Scientist: A phenylalanine on one of the target's helices stands out at this site, with a methionine and charged residues nearby. The target is a helix-turn-helix domain protein: MALKLARIESRLTQKQLADKIGVTQQTIAKWELGVSTPNHFKHMRAIERELNRPIDKLFSDLFCDRKPTA

The starting design is a 93-residue minibinder: SMSLQELIELLERIIDRAEKELDKEMELTPEERRRKSRIIARILKVLRRRYAEEGGGVELIEEVVDEVFEEPDDKSPSAKRLKELLLKYIRSQ

Here is the predicted structure of the unmutated complex.
């Protein structure tokens, strides 16, 4: 969700963002759906540069350790 | 003293080297790859927090890596090796 909103705010299509990052459009789609997250630090940094947002604001699942079940 | 941007660029070089060497040494399972991704993302988050609180240079990167790897729940060979490689390349700076 947050990644998709940031991409749309930057006026980029999935393909345009993918081209700027150096990944496939399908990879961007999977990231936006939460199916996967960036595998390499270089991709995390490229995303931050293109969307002008810290990675922790774009991918909360990467920083959300398992919450204790209440 | 280093700016945060300079420190992040140094961190980027260190992590890139460690990732490349780890890929040469091991074939990570999907779970191991997700764990690696969480670890390296957490290093960046902790570095930004610590820098905002106290500033610092190269020595801060080592402290951040030590902090991130304090969690005892990850004893996998790949996580242990990633820590070793990171420390090796930090100390070669």
């Amino acid at each position: 969700m947050a990644l998709k909103l940031a991409r749309i705010e930057s006026r980029l299509t999935q393909k345009q963002l993918a081209d700027k990052i150096g990944v496939t459009q399908q990879t961007i789609a999977k990231w936006e759906l939460g199916v996967s997250t960036p595998n390499h630090f270089k991709h995390m940094r490229a995303i931050e540069r293109e969307l002008n947002r810290p990675i922790d604001k774009l991918f909360s699942d990467l920083f959300c350790d398992r919450k204790p079940t209440a | 003293s280093m700016s945060l941007q300079e420190l992040i660029e140094l961190l980027e070089r260190i992590i890139d080297r460690a990732e490349k060497e780890l890929d040469k040494e091991m074939e990570l399972t999907p779970e191991e790859r997700r764990r690696k991704s969480r670890i390296i993302a957490r290093i960046l988050k902790v570095l930004r927090r610590r820098y905002a609180e106290e500033g610092g240079g190269v020595e801060l990167i080592e402290e951040v890596v030590d902090e991130v790897f304090e969690e005892p729940d990850d004893k996998s060979p790949s996580a242990k090796r990633l820590k070793e490689l990171l420390l090796k390349y930090i100390r070669s700076q």

Colleague: That is the target's Phe41, which faces the binder's first and second helices. All structures and binding outcomes here come from a model, and none is measured. Each mutant is compared with the template, meaning the best design so far.

Scientist: What happens with L44F in the second helix and D73S in a loop?

Colleague: Predicted binding is far weaker. Binder Leu44 originally rests against target Phe41, while Asp73 has no lasting contact. The mutant cannot be placed reliably. A rigid ring may crowd the interface, though the loop swap could also contribute.

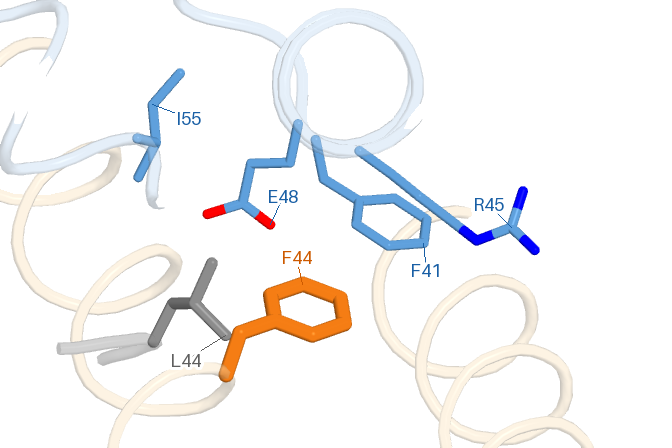
L44F beside target Phe41, Arg45, Glu48 and Ile55, with the old side chain gray, the new one orange and target residues blue. In every panel, a dashed line is a polar contact in that particular model; the description keeps to bonds found in a majority of the models.

Scientist: And E12P with E19D, both in the first helix?

Colleague: The pair ranks far worse, with no dependable binding arrangement. In the template, Glu12 forms salt bridges with target Arg45 and Arg49, and Glu19 hydrogen-bonds to the backbone of target Phe41. Proline removes the charge and probably distorts the helix, while aspartate shortens the reach.

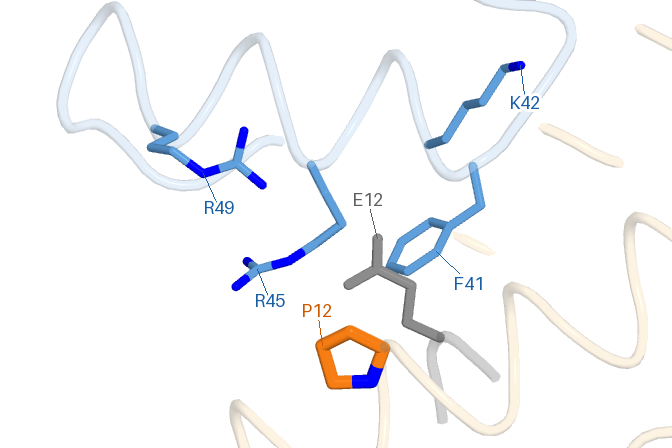
E12P with target Phe41, Lys42, Arg45 and Arg49.

Scientist: How does R38K fare, in the second helix?

Colleague: It outperforms the starting design in silico and becomes the template. Arg38 only grazes target Leu62, whereas lysine settles against it. Its slimmer tip may let the hydrocarbon stem approach the leucine while keeping the positive charge.

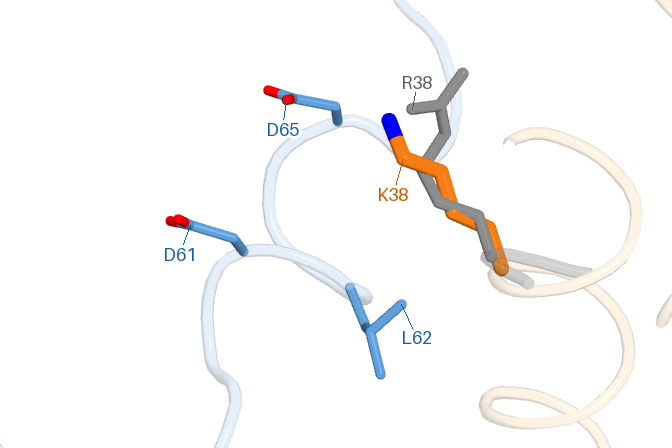
R38K with target Asp61, Leu62 and Asp65.

Scientist: What about R42M, one turn along?

Colleague: That swap is predicted to be neutral, so it is not kept. Arg42 brushes target Phe63, while methionine lies against Phe63, Arg66 and Pro68. Binder Ile39 also meets target Arg66, but binder Arg35 comes near that same positive charge, possibly offsetting the added contact.

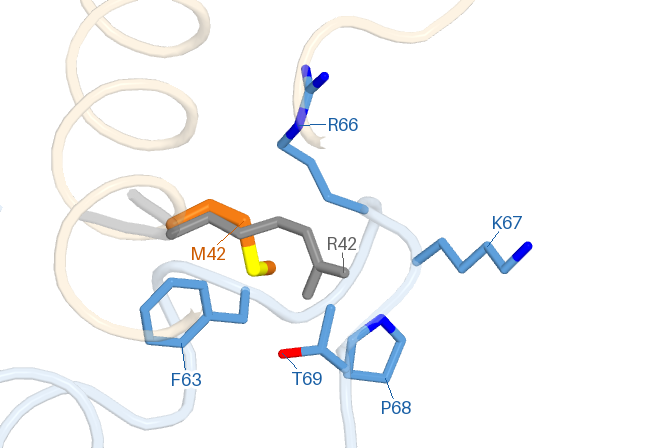
R42M with target Phe63, Arg66 and Pro68.

Scientist: Suppose L11F in the first helix joins K38R, A41P and L44Y in the second?

Colleague: The mutant underperforms badly in silico and has no credible placement. The template's Leu11 and Leu44 contact target Phe41, and its Ala41 nestles against target Met44, Leu62 and Phe63. Larger rings, a helix-disrupting proline and the removal of Lys38 are all plausible causes.

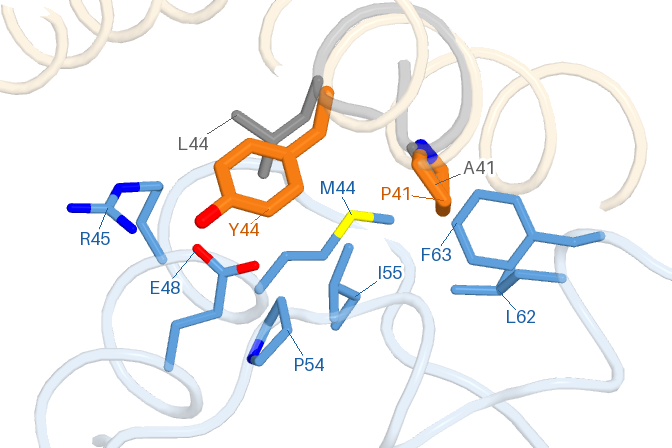
L44Y and A41P laid onto the earlier design's pose, near target Met44, Glu48, Ile55 and Phe63.

Scientist: And L11Y, I15V, R42K and L44M across those helices?

Colleague: They rank far worse. Positions 11, 15 and 44 still touch target Phe41, and the new methionine also reaches target Glu48 and Ile55. But Lys42 makes no lasting contact, binder Glu19 loses its hydrogen bond, and binder Ile40 and Ala41 part from target Met44 and Leu62, respectively. Reshaping the cluster around Phe41 may unseat its neighbors.

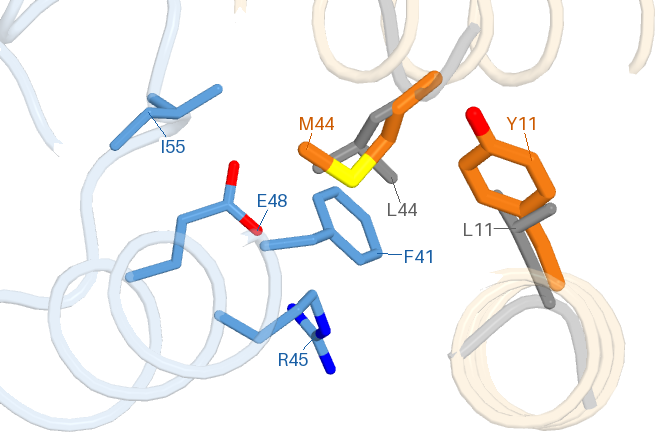
L44M and L11Y with target Phe41, Arg45, Glu48 and Ile55.

Scientist: What does K38R do alongside the loop swap E71Q?

Colleague: It gives weaker predicted binding. Arginine gives up the lysine's contact with target Leu62, while position 71 stays off the interface. That fits the earlier preference for lysine, although E71Q is not examined separately.

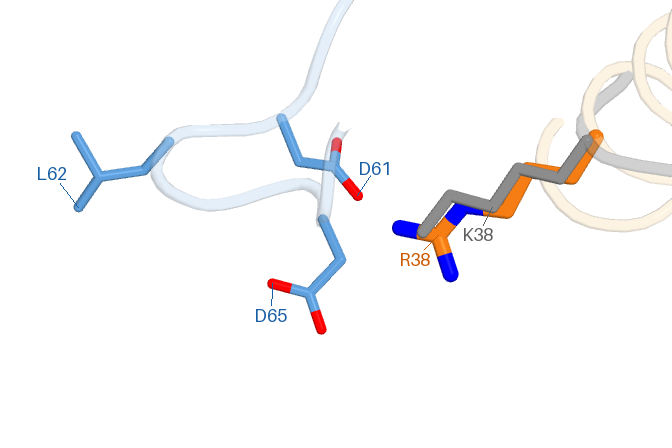
K38R with target Asp61, Leu62 and Asp65.

Scientist: How about R48K, further along the second helix?

Colleague: It is predicted to be strongly deleterious. Both side chains form a salt bridge with target Glu48 and sit near the like-charged target Arg45. Binder Glu12 loses its bridge to Arg45, while binder Leu44 gains contact with it. Those shifts don't clearly explain so large a drop, but arginine's longer reach and broader tip may matter.

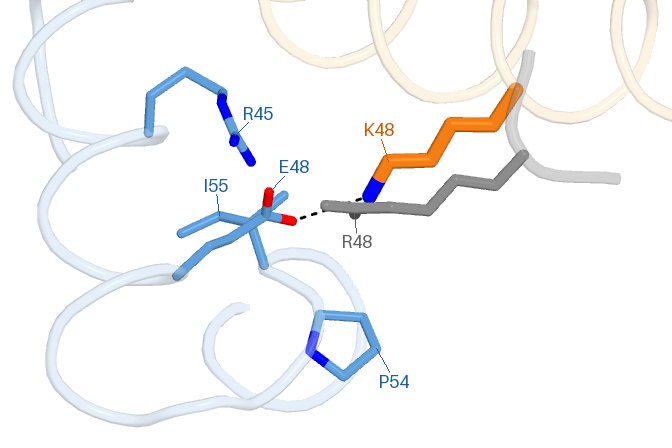
R48K with target Arg45, Glu48, Pro54 and Ile55.

Scientist: And the neighboring swaps S37Y and K38R?

Colleague: Together they rank far worse, leaving the bound arrangement uncertain. The template's Ser37 hydrogen-bonds to the target's loop backbone at Pro38 and Asn39. Tyrosine may be too large for such a close approach, and the lysine that meets target Leu62 is gone too.

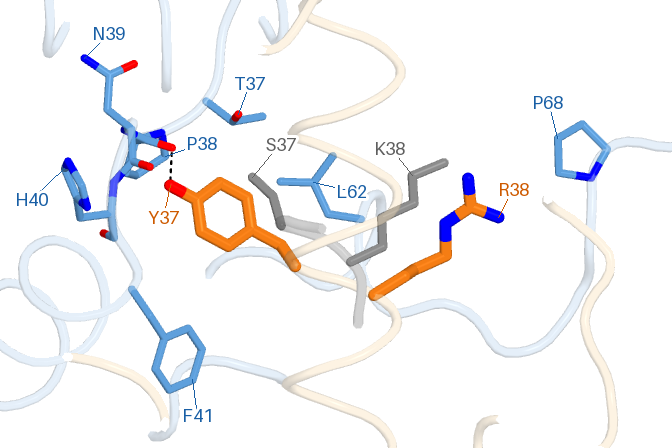
S37Y and K38R with target Pro38, Asn39, His40 and Leu62.

Scientist: What comes of I8L in the first helix and E31N in the second?

Colleague: Predicted binding is stronger, and both swaps enter the template. Leucine keeps isoleucine's contact with target Arg45, while position 31 stays clear of the target. Binder Leu44 gains target Arg45 and Ile55, perhaps reflecting a snugger fit, though neither swap can claim sole credit. Binder Glu12 again loses its bridge to Arg45, so that loss need not be costly.

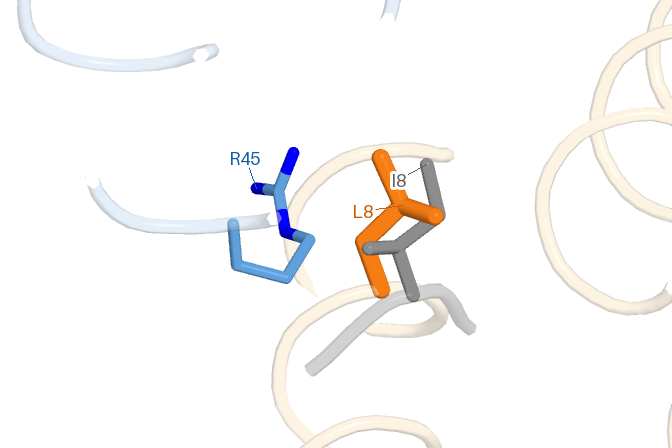
I8L with target Arg45.

Scientist: How do K38Y and A41L do in the second helix?

Colleague: They underperform by a wide margin in silico. Position 38 trades target Leu62 for Pro68. Position 41 keeps target Phe63 but exchanges Met44 and Leu62 for Ile55 and Asp56, and binder Leu44 leaves target Arg45. The extra bulk may push the helix out of place.

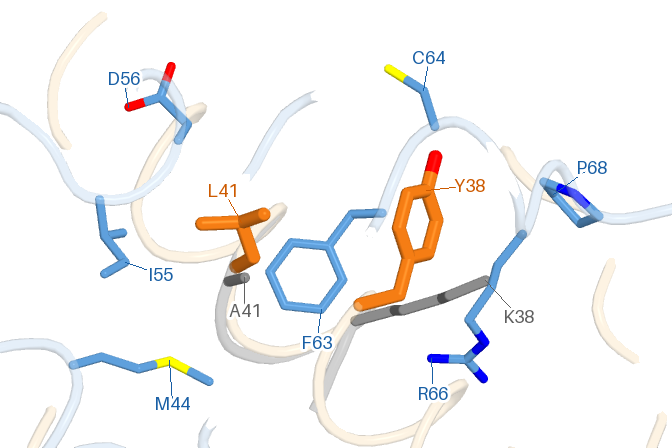
A41L and K38Y with target Met44, Ile55, Asp56, Phe63 and Pro68.

Scientist: And R33Q, S37M, K45Q and R48K, all on that helix?

Colleague: Predicted binding is much weaker. Methionine replaces Ser37's hydrogen bonds with packing against target Pro38, Asn39, His40 and Met44, while binder Ile40 and Ala41 lose Met44. The glutamines only skim the target residues their predecessors contact: Asn39 for position 33, Asp56 and Phe63 for position 45. Lys48 keeps the salt bridge, but that swap already ranks poorly alone, so the others' share is unclear.

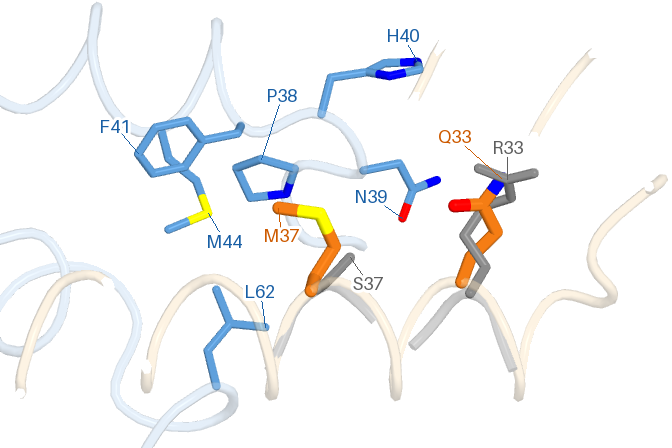
S37M and R33Q with target Pro38, Asn39, His40 and Met44.

Scientist: What about Q5D and L11T in the first helix, with R34Y and L44K in the second?

Colleague: The combination ranks far worse and yields no trustworthy complex. The template's Gln5 and Arg34 have little or no target contact, but both leucines touch target Phe41. Threonine offers that ring less nonpolar surface, and lysine would put positive charge beside target Arg45, so these are the likelier causes.

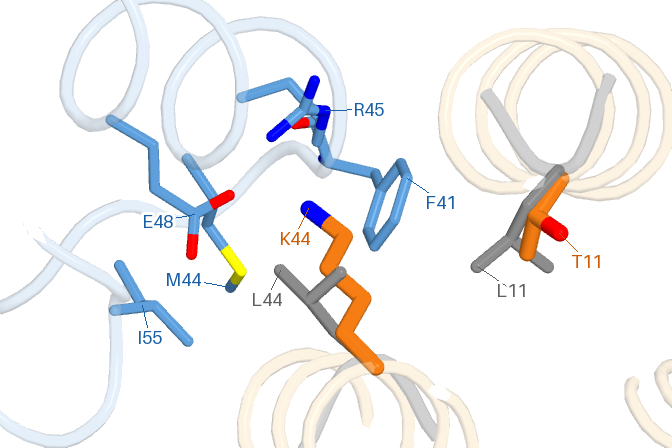
L44K and L11T laid onto the earlier design's pose, near target Phe41, Met44, Arg45 and Ile55.

Scientist: Does D23E, in the first helix, change anything?

Colleague: It ranks about the same, and the template stays. Either acid makes only glancing contact with target His40. Binder Ser37 gains a hydrogen bond to the backbone of target Asn39, without evident benefit.

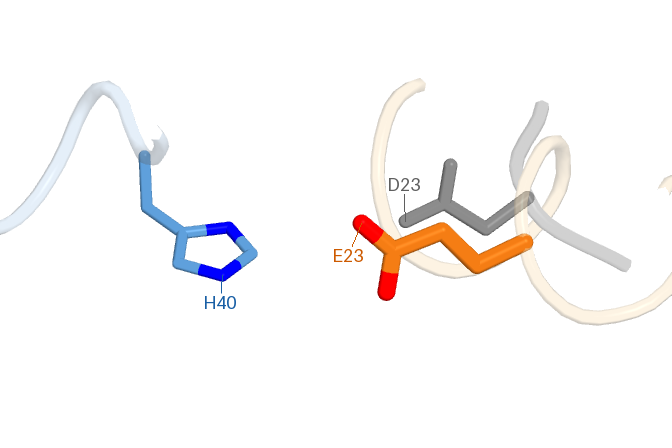
D23E with target His40.

Scientist: And D23E combined with S37G, I40L and, in the fourth helix, L86I?

Colleague: This mutant outperforms the template in silico, and the whole set carries forward. Glu23 now hydrogen-bonds to target His40. Glycine gives up serine's hydrogen bonds, and Leu40 keeps target Phe41 and Met44 but releases His40. Binder Leu44 gains target Glu48, while position 86 stays away from the interface. Since D23E alone is neutral in the predictions, the other swaps probably matter, perhaps by letting the second helix reseat.

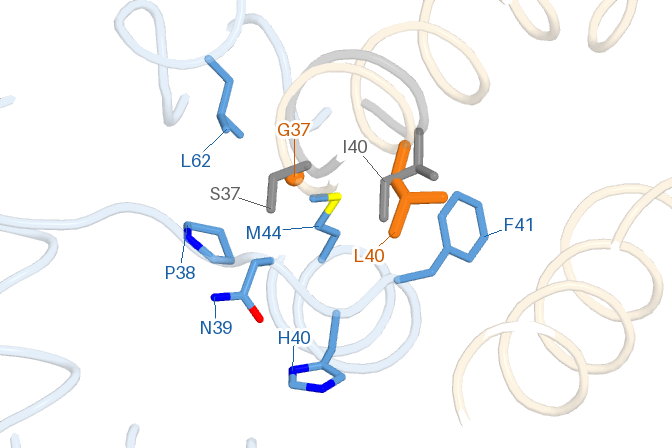
I40L and S37G with target Pro38, Asn39, His40, Phe41 and Met44.

Scientist: What of E23D with the second-helix swaps L40M, K45E and R48E?

Colleague: They are predicted to be deleterious. Asp23 loses the hydrogen bond to target His40, while positions 40 and 45 keep their partners. However, binder Glu45 now lies against target Asp56, and binder Glu48 faces target Glu48, replacing a salt bridge with like charges. Repulsion probably contributes.

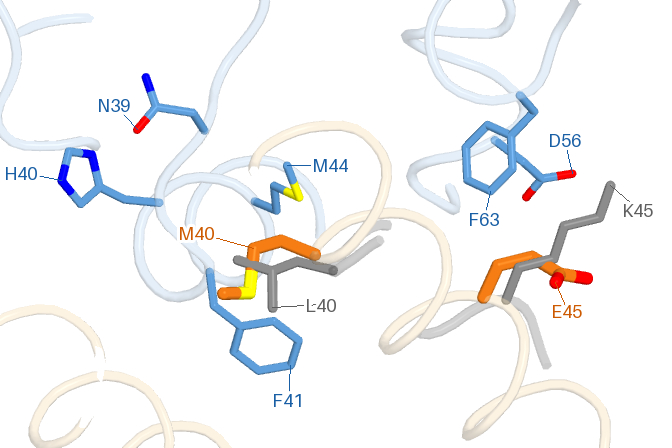
L40M and K45E with target Phe41, Met44, Asp56 and Phe63.

Scientist: And I15R in the first helix?

Colleague: Predicted binding becomes far weaker, with no reliable docking arrangement. Binder Ile15 sits against target Phe41, and arginine would bring a long, charged side chain into that nonpolar cluster. With no other swap present, this points to a need for hydrophobic character there.

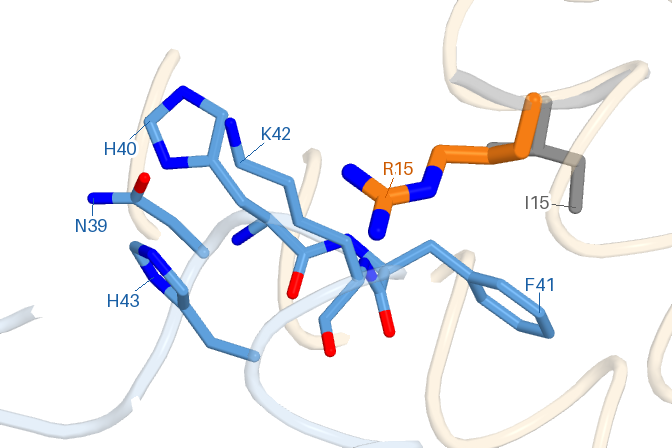
I15R laid onto the earlier design's pose, near target His40, Phe41 and Lys42.

Scientist: Which design comes out best overall?

Colleague: The one carrying I8L, D23E, E31N, S37G, R38K, I40L and L86I. It ranks far better than the start, and its interface is predicted with confidence. Its sequence is: SMSLQELLELLERIIDRAEKELEKEMELTPNERRRKGKILARILKVLRRRYAEEGGGVELIEEVVDEVFEEPDDKSPSAKRLKELILKYIRSQ

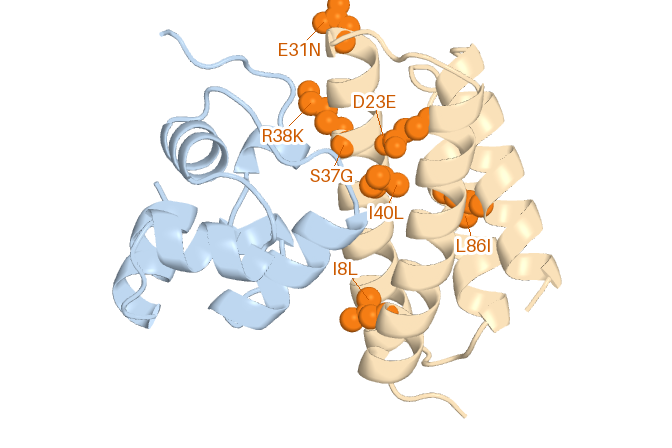
The whole final complex, with the target pale blue, the binder pale orange and side chains that differ from the start as orange spheres.

Scientist: So what does this target want from a binder?

Colleague: The predictions favor an aliphatic cluster around target Phe41, made of binder Leu11, Ile15, Leu40 and Leu44, with Leu8 against target Arg45. They favor small residues at binder positions 37 and 41, and Lys38 against target Leu62. Around that core, binder Glu12 pairs with target Arg45 and Arg49, while Glu19, Glu23 and Lys36 hydrogen-bond to the target's stretch from Asn39 to Phe41. Binder Lys45 lies by target Asp56, and position 48 prefers arginine over lysine opposite target Glu48.

The predictions argue against charge in the nonpolar cluster. Less certainly, because those swaps come in combination, they also argue against aromatic rings there, bulk at binder positions 37 and 41, proline in the interface helices, and acids facing target Glu48 or Asp56.